Engineering a nanobody against an Oceanobacillus LXG domain-containing protein

A glutamate sits among leucine, valine and phenylalanine side chains on a helix of the target, an LXG domain-containing protein from Oceanobacillus. A binder approaching this surface meets a negative charge and a hydrophobic patch side by side. The binder here is a nanobody of 122 residues, with binding loops CDR1, CDR2 and CDR3.

Target sequence, possibly one domain of the protein: MLKEHYLIEDYSTVLDTVENLFNSTMKAVNMAENAEFSTKNDVLAEMNHSLETLMSLNRKKIDREVDEQAWTYVGSKTYV

Starting nanobody: EVQLVESGGGVVQPGRSLRLSCAASGFTISDYGMHWVRQAPGKGLEWIGNIRSSGSINYNPSLKSLVTISRDDSTNTLYLQMNSLRAEDTAIYYCARFGLADEDDGTIIMYWGKGTLVTVSS

Modelled complex:
Amino acid sequence: MLKEHYLIEDYSTVLDTVENLFNSTMKAVNMAENAEFSTKNDVLAEMNHSLETLMSLNRKKIDREVDEQAWTYVGSKTYV
Amino acid sequence: EVQLVESGGGVVQPGRSLRLSCAASGFTISDYGMHWVRQAPGKGLEWIGNIRSSGSINYNPSLKSLVTISRDDSTNTLYLQMNSLRAEDTAIYYCARFGLADEDDGTIIMYWGKGTLVTVSS
Repeated sequence: MLKEHYLIEDYSTVLDTVENLFNSTMKAVNMAENAEFSTKNDVLAEMNHSLETLMSLNRKKIDREVDEQAWTYVGSKTYV
Repeated sequence: EVQLVESGGGVVQPGRSLRLSCAASGFTISDYGMHWVRQAPGKGLEWIGNIRSSGSINYNPSLKSLVTISRDDSTNTLYLQMNSLRAEDTAIYYCARFGLADEDDGTIIMYWGKGTLVTVSS
């Protein structure tokens, strides 16, 4: 589920990036079917960029959750 | 119900132009990524391009000079313009919707139309 791994504010970017992965995957299949590999490095770069983007957006959610937990814990201790 | 119905296929002579339509119902076309994909006889799927909900358009580089994707939001219709058609452009042409299954669902799905056959033959 996207909500488990990404911030809601980032959903449009996640969807665009997954759509790019779909497009890149289709290009890769066409390379295999036609035995035409002149664009291999370009397609690999597209896939790598897409995956790095998704990893970064997932990291952003993890970091946001860690910061929120730390703030909640500090606030609880401060008021006790 | 989500439905995608392609039309405008048929037999055309080489060098001619053809415009395909994809009539969408059950959703607003501008809320989703819309794609054109084709399948030539005995071959796999070939991605043609998409138009994002934002309106940005992307093409398969091998087809970019031959095709134009557009969308008419007032008629909820996706278009594919093809120029200078060749025998190798003979295929079933599909439109597809990319995006979330439901607004609050975290599941990404692709809905496919029935396809329209284009035959390029002299």

All structures and binding effects described here come from computation rather than measurement. Residues are numbered sequentially along each chain, not by an antibody scheme. At the start, binder His35, Asn50 and Arg52 surround target Glu19, while Phe98, Leu100 and Ile108 of CDR3 rest against target Leu15. Each trial is compared with the parent sequence, meaning the best design so far.

Trial 1. For binding to the target, Arg52His/Met110Phe is predicted to be neutral. In CDR2, Arg52 forms salt bridges with target Asp16 and Glu19. Histidine gives these up, but lies against both acids and hydrogen-bonds to target Glu19 and Asn20. In CDR3, Phe110 touches target Phe22 as methionine does. The exchanges may roughly balance, and the parent sequence is kept.

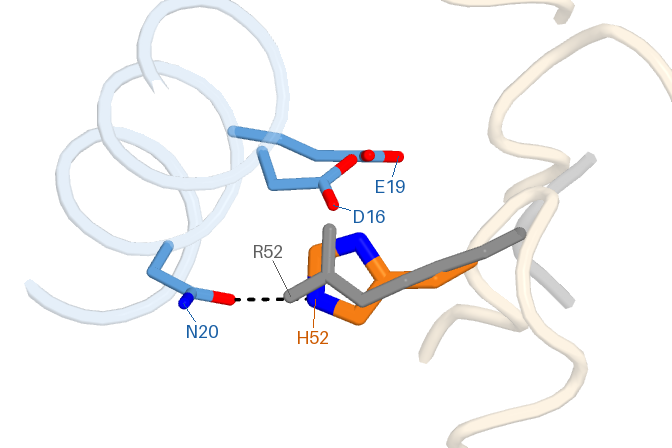
Arg52His beside target Asp16, Glu19 and Asn20, with the old side chain gray, the new one orange and target residues blue. Each close-up shows one of several predicted models, with close polar atoms joined by dashes; only those that persist from model to model count as bonds in the text.

Trial 2. Swapped into the parent sequence, Gly33Asn impairs predicted binding. This CDR1 glycine lies just within reach of target Glu19, where there may be little room for a side chain. The mutant cannot be placed reliably on the target, so crowding remains a conjecture. Glycine stays.

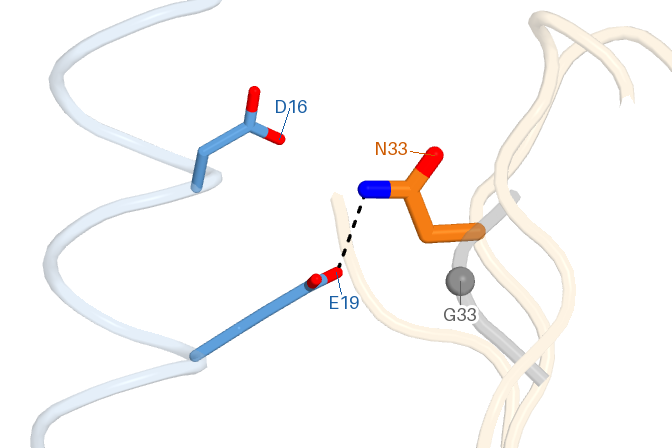
Gly33Asn with target Asp16 and Glu19.

Trial 3. The Asp104Asn form of the binder is expected to grip the target about as tightly. Asp104 in CDR3 only grazes target Lys3, and asparagine makes no lasting contact. A charge so weakly engaged probably contributes little. The mutation is not adopted.

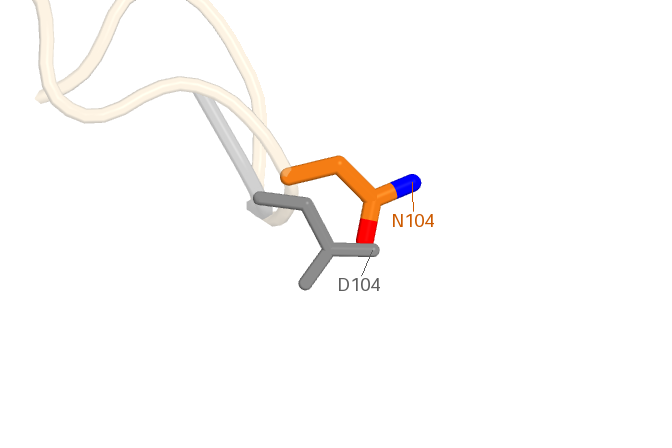
Asp104Asn, with no target residue near enough to draw.

Trial 4. If you make His35Ser in this binder, predicted binding stays about level. His35 in CDR1 hydrogen-bonds to target Glu19 and lies against both it and Phe22. The modelled arrangement of the serine variant is uncertain, so it cannot show what, if anything, replaces these contacts. Histidine is retained.

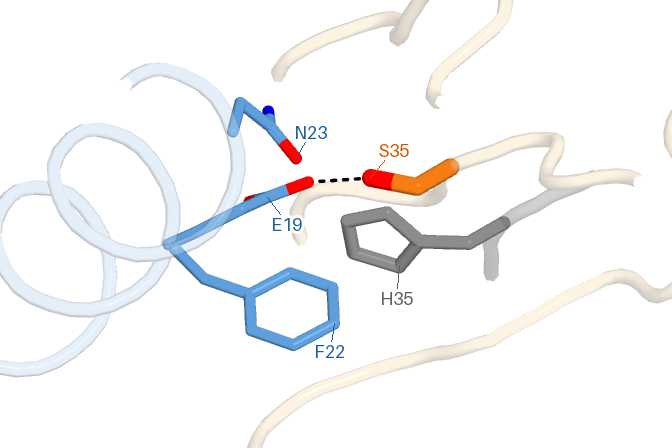
His35Ser with target Glu19, Phe22 and Asn23.

Trial 5. Given Asn50Lys, the model expects diminished binding. Asn50 in CDR2 donates a hydrogen bond to target Glu19, so a positive charge might seem a natural replacement. Lysine is much longer, however, and may not fit, although no dependable structure emerges to test that idea. The mutation is dropped.

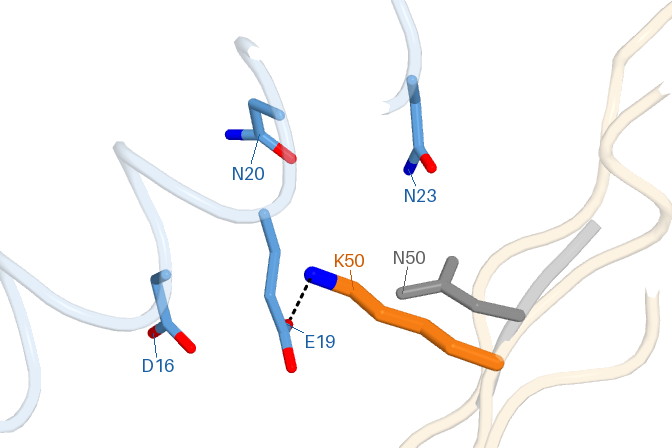
Asn50Lys with target Asp16, Glu19, Asn20 and Asn23.

Trial 6. For binding to the target, Arg52Lys/Ser53Lys is predicted to be beneficial. Binder Lys52 keeps arginine's salt bridge to target Asp16 and hydrogen bond to Asn20, but loses the bridge to Glu19. Lys53 brushes target Ser12, whereas serine has no steady partner. Elsewhere, binder Asn50 gains a hydrogen bond to target Asn23, and framework contacts with target Asn30 and Glu33 lapse. Added positive charge may suit this acidic stretch of helix, but neither mutation can be credited alone. Both enter the parent sequence.

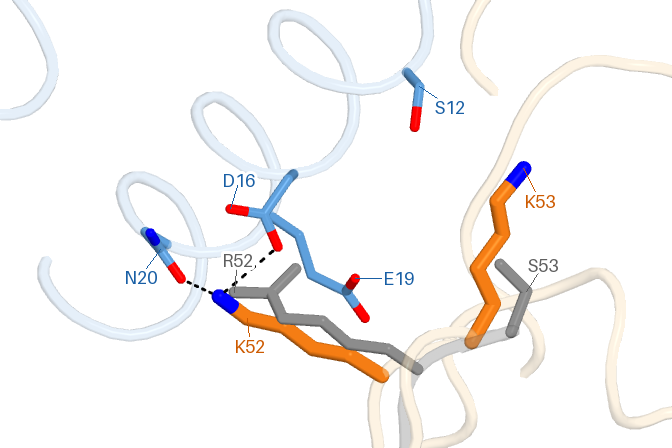
Arg52Lys/Ser53Lys with target Ser12, Asp16, Glu19 and Asn20.

Trial 7. Introduced into the new parent sequence, Asn58Asp boosts computed binding. Asn58 in CDR2 scarcely reaches target Asn23, whereas aspartate hydrogen-bonds to it and forms a salt bridge with target Lys27. Binder Asn50 also settles against target Glu19 and Asn23. Because asparagine and aspartate are nearly the same size, the new charge pair is the likeliest explanation. Asp58 is carried forward.

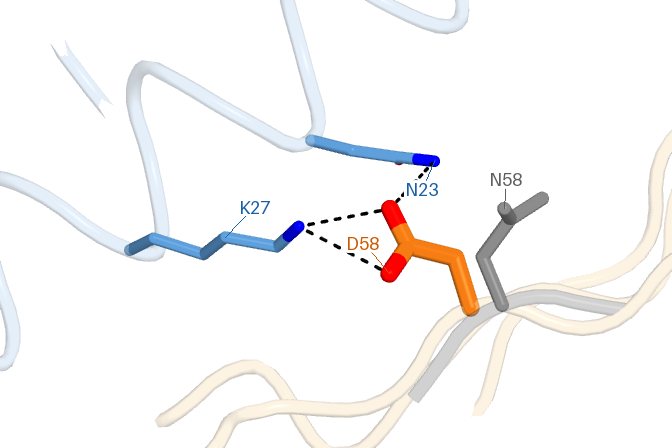
Asn58Asp with target Asn23 and Lys27.

Trial 8. The Ile29Phe form of the binder is predicted to grip the target more tightly. Neither side chain at this CDR1 position makes steady contact with the target, yet the interface shifts. Binder Tyr32 now meets target Leu15, framework Trp47 meets target Phe22, and binder Lys53 forms a salt bridge with target Asp16. In exchange, Trp47 leaves target Lys27, binder Phe98 leaves target Val18, and binder Asn50 loses its hydrogen bond to target Glu19. The larger ring plausibly acts indirectly, by adjusting how the loop sits. Phe29 joins the parent sequence.

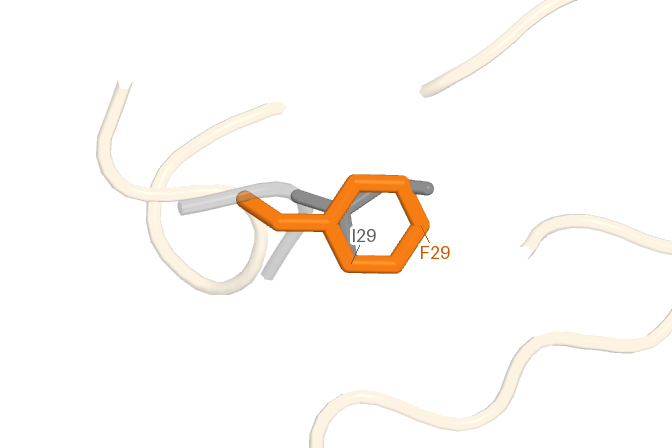
Ile29Phe, with the old binder laid onto the new pose and no target residue close enough to draw.

Trial 9. If you make His35Leu, predicted binding goes down sharply. Leucine preserves the contact with target Phe22 but neither touches nor hydrogen-bonds to Glu19, and binder Asn50 also loses its packing on that glutamate. A purely hydrophobic side chain may leave the carboxylate poorly satisfied. The serine tolerated in trial 4, being small and polar, might avoid this penalty. His35 stays.

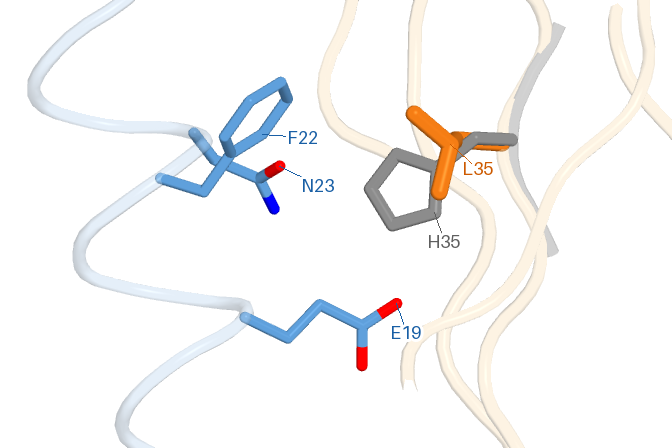
His35Leu with target Glu19, Phe22 and Asn23.

Trial 10. Given the reversion Asp58Asn, the model expects weaker binding. Asparagine still lies against target Asn23 and Lys27, but a hydrogen bond replaces the salt bridge to Lys27, and the hydrogen bond to Asn23 disappears. Together with trial 7, this suggests that the charge matters beyond the shape. Aspartate is kept.

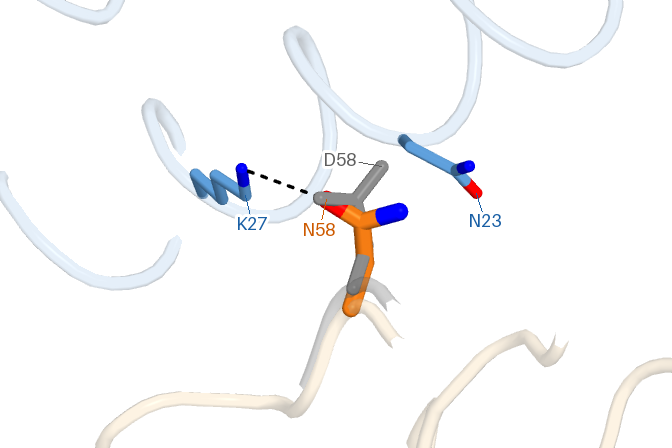
Asp58Asn with target Asn23 and Lys27.

Trial 11. For binding to the target, His35Lys/Asp105Tyr is predicted to be strongly detrimental. Binder Lys35 forms a salt bridge with target Glu19 in place of histidine's hydrogen bond and packing, and still touches Phe22. In CDR3, Tyr105 keeps the backbone hydrogen bonds to target Leu2 and Lys3 but forfeits aspartate's salt bridge to Lys3. Hydrogen bonds from binder Asp58 to target Asn23 and from the binder Asp104 backbone to target Tyr11 also vanish. The cost cannot be divided between the mutations, and both are discarded.

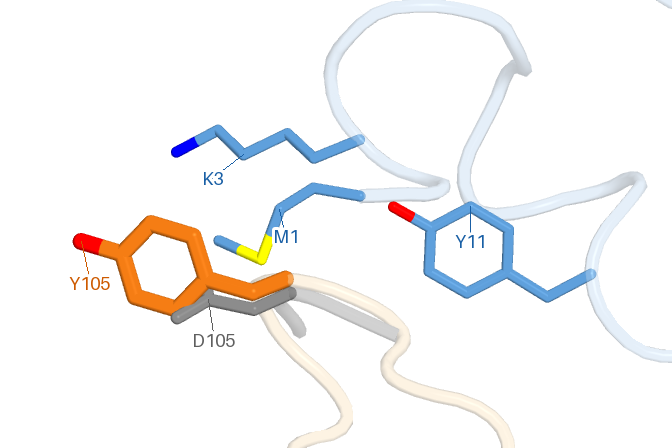
Asp105Tyr with target Met1, Lys3 and Tyr11.

Trial 12. Swapped into the parent sequence, Tyr59Trp/Phe98Val impairs modelled binding. Binder position 59 only skims target Lys27 with either ring. Phe98 in CDR3, however, spans target Leu15, Glu19 and Phe22, while the shorter valine hardly reaches the first two. Lost packing is a reasonable explanation, though the pair does not isolate it. Neither mutation is kept.

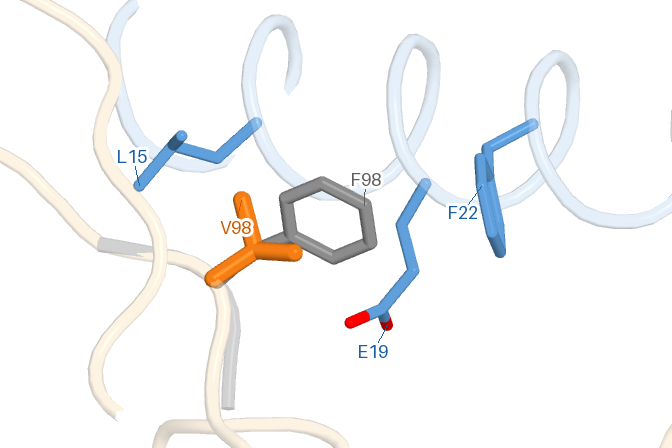
Phe98Val with target Leu15, Glu19 and Phe22.

Trial 13. The His35Phe/Lys52Ser form is expected to hold the target less tightly. Binder Phe35 covers target Glu19 and Phe22 but cannot supply histidine's hydrogen bond, and binder Ser52 loses lysine's hydrogen bond to target Asn20. Binder Asn50 regains its bond to Glu19, while binder Tyr32 and Phe98 withdraw from target Leu15. Either mutation could account for the decline, and the parent sequence stands.

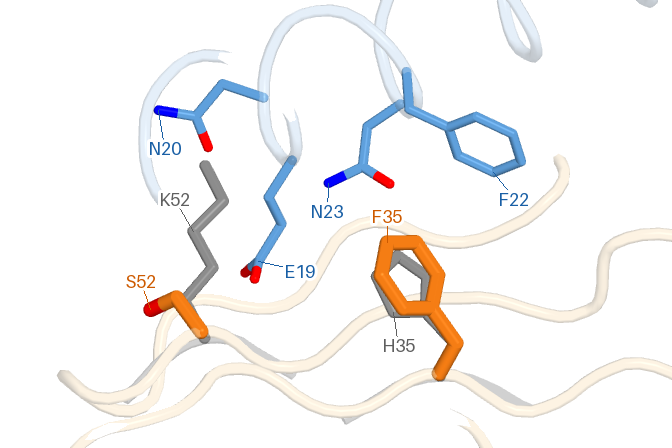
His35Phe/Lys52Ser with target Glu19, Asn20, Phe22 and Asn23.

Trial 14. If you make Gly33Arg in this binder, computed binding goes down. Arginine adds contacts that glycine cannot make, including a salt bridge to target Asp16 and a hydrogen bond to Asn20. Yet as it moves against target Glu19, binder His35 and Asn50 lose their packing there, and binder Tyr32 leaves target Leu15. With asparagine also disfavored, the inference is that a side chain here crowds useful neighbors. Gly33 remains.

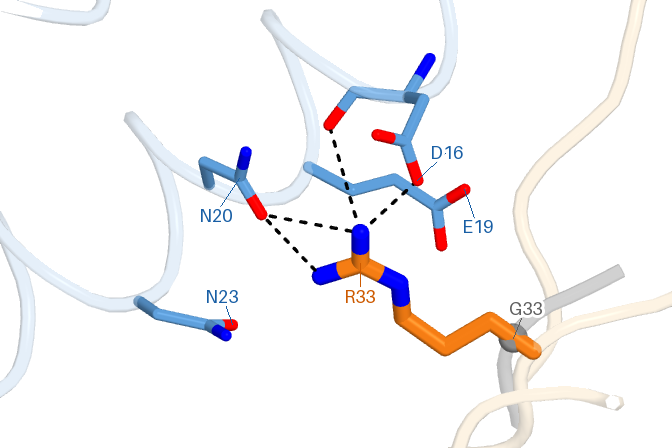
Gly33Arg with target Asp16, Glu19, Asn20 and Asn23.

Trial 15. Given Phe98Gln, the model expects greatly diminished binding. The ring's packing on target Leu15, Glu19 and Phe22 gives way to glancing contacts with Val18, Glu19 and Phe22. Binder His35 also loses its hold on Glu19, and binder Tyr32 its contact with Leu15. Phenylalanine probably both covers the hydrophobic patch and supports its neighbors, a reading consistent with the valine in trial 12. It is retained.

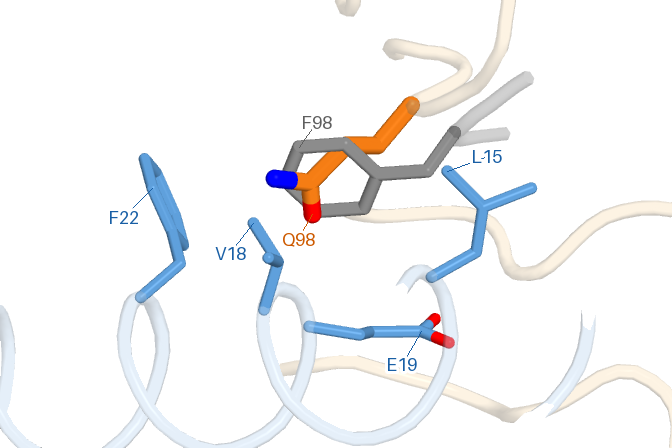
Phe98Gln with target Leu15, Val18, Glu19 and Phe22.

Trial 16. For binding to the target, Tyr59Phe is computed to be neutral. Both rings in CDR2 make only marginal contact with target Lys27, so the tyrosine hydroxyl appears to add little. The parent sequence is unchanged.

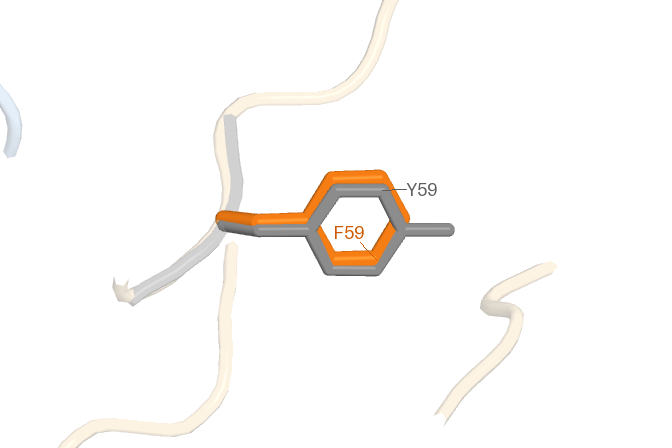
Tyr59Phe, with no target residue near enough to show.

Trial 17. Placed in the parent sequence, Lys53Ser/Asp58Asn impairs predicted binding. Binder Ser53 loses the salt bridge to target Asp16, and binder Asn58 again offers target Lys27 a hydrogen bond instead of a charge. Binder Lys52 picks up salt bridges to target Asp16 and Glu19, apparently without making up the difference. Since Asp58Asn is unfavorable alone, this trial does not establish the worth of Lys53. The pair is set aside.

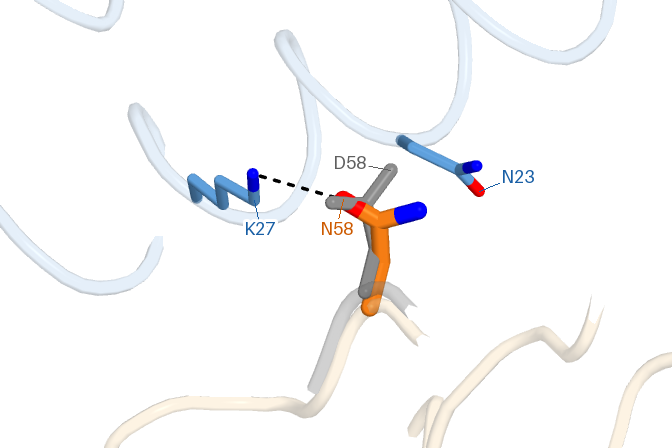
Asp58Asn beside target Asn23 and Lys27.

Trial 18. The Gly106Gln form is predicted to grip the target about as tightly. Glutamine in CDR3 keeps glycine's backbone hydrogen bond to target Leu2 and adds hydrogen bonds to target Tyr11 and the Lys3 backbone. Meanwhile, binder Asp104 loses its own bond to Tyr11, and binder Leu100 replaces Tyr32 and Phe98 against target Leu15. Gains and losses seem to cancel, and glycine stays.

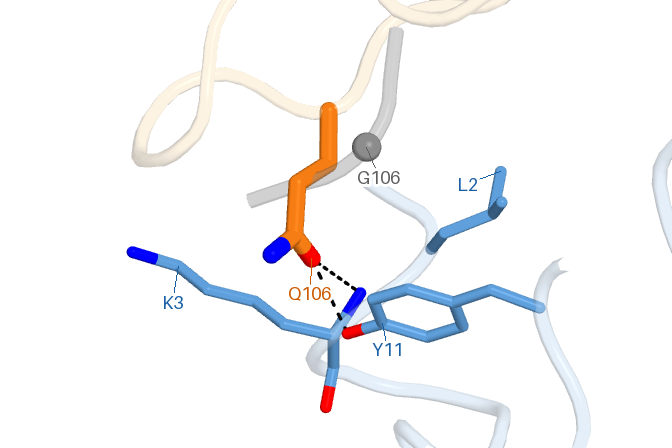
Gly106Gln with target Leu2, Lys3 and Tyr11.

Trial 19. If you make Thr107Ile, modelled binding stays essentially put. Threonine in CDR3 just brushes target Met1, and isoleucine rests more fully against it. Contact with a terminal, possibly mobile residue may be worth little. The mutation is not carried forward.

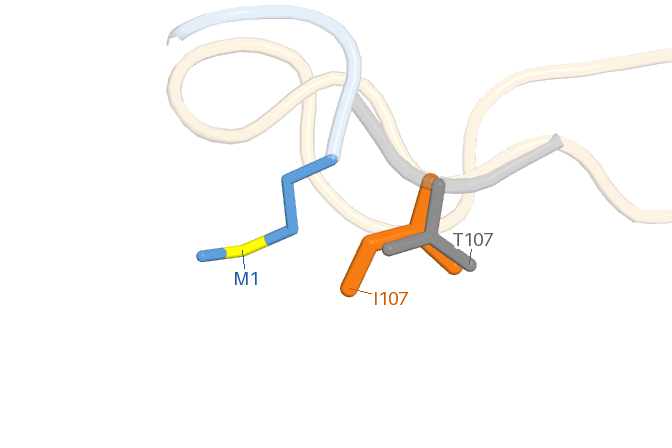
Thr107Ile with target Met1.

The best design is the parent sequence established in trial 8. It carries Ile29Phe/Arg52Lys/Ser53Lys/Asn58Asp, has a confidently modelled interface, and is predicted to bind far better than the starting nanobody.

Final nanobody: EVQLVESGGGVVQPGRSLRLSCAASGFTFSDYGMHWVRQAPGKGLEWIGNIKKSGSIDYNPSLKSLVTISRDDSTNTLYLQMNSLRAEDTAIYYCARFGLADEDDGTIIMYWGKGTLVTVSS

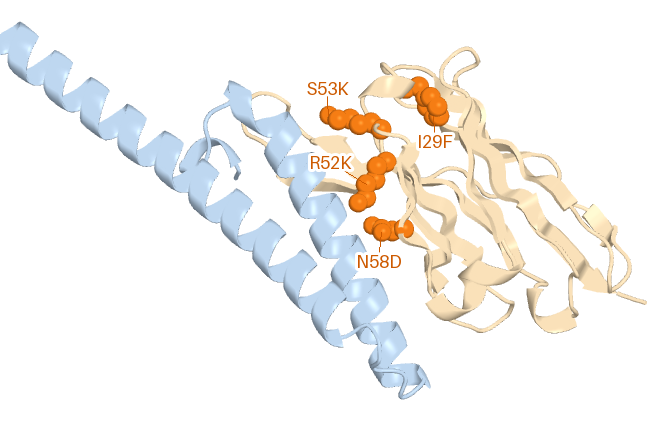
The whole final complex, with the target pale blue, the binder pale orange and side chains that differ from the start as orange spheres.

At the center of this site, the predictions favor a large hydrophobic ring at binder position 98, lying across target Leu15, Glu19 and Phe22, and a histidine at binder position 35 that hydrogen-bonds to Glu19. Around this center they favor complementary charges. The clearest case is binder Asp58 opposite target Lys27, while binder Lys52 and Lys53, near target Asn20 and Asp16, are supported as a pair. Binder Phe29 is preferred despite having no steady target contact.

The rest of the modelled interface extends in both directions. Framework Trp47 covers target Phe22, Asn23 and Met26, and framework residues 60 to 62 meet target Asn30. In CDR3, the backbone at Asp105 and Gly106 pairs with the target's N-terminus, and Ile108 lies against target Leu2, Leu15 and Val18.

In the binder, the predictions argue against asparagine or arginine in place of Gly33, leucine at 35, lysine at 50, loss of the charge at 58, and loss of the ring at 98. They also caution against pressing more positive charge onto target Glu19, since every variant with a new basic residue at binder position 33, 35 or 50 is predicted to bind less well.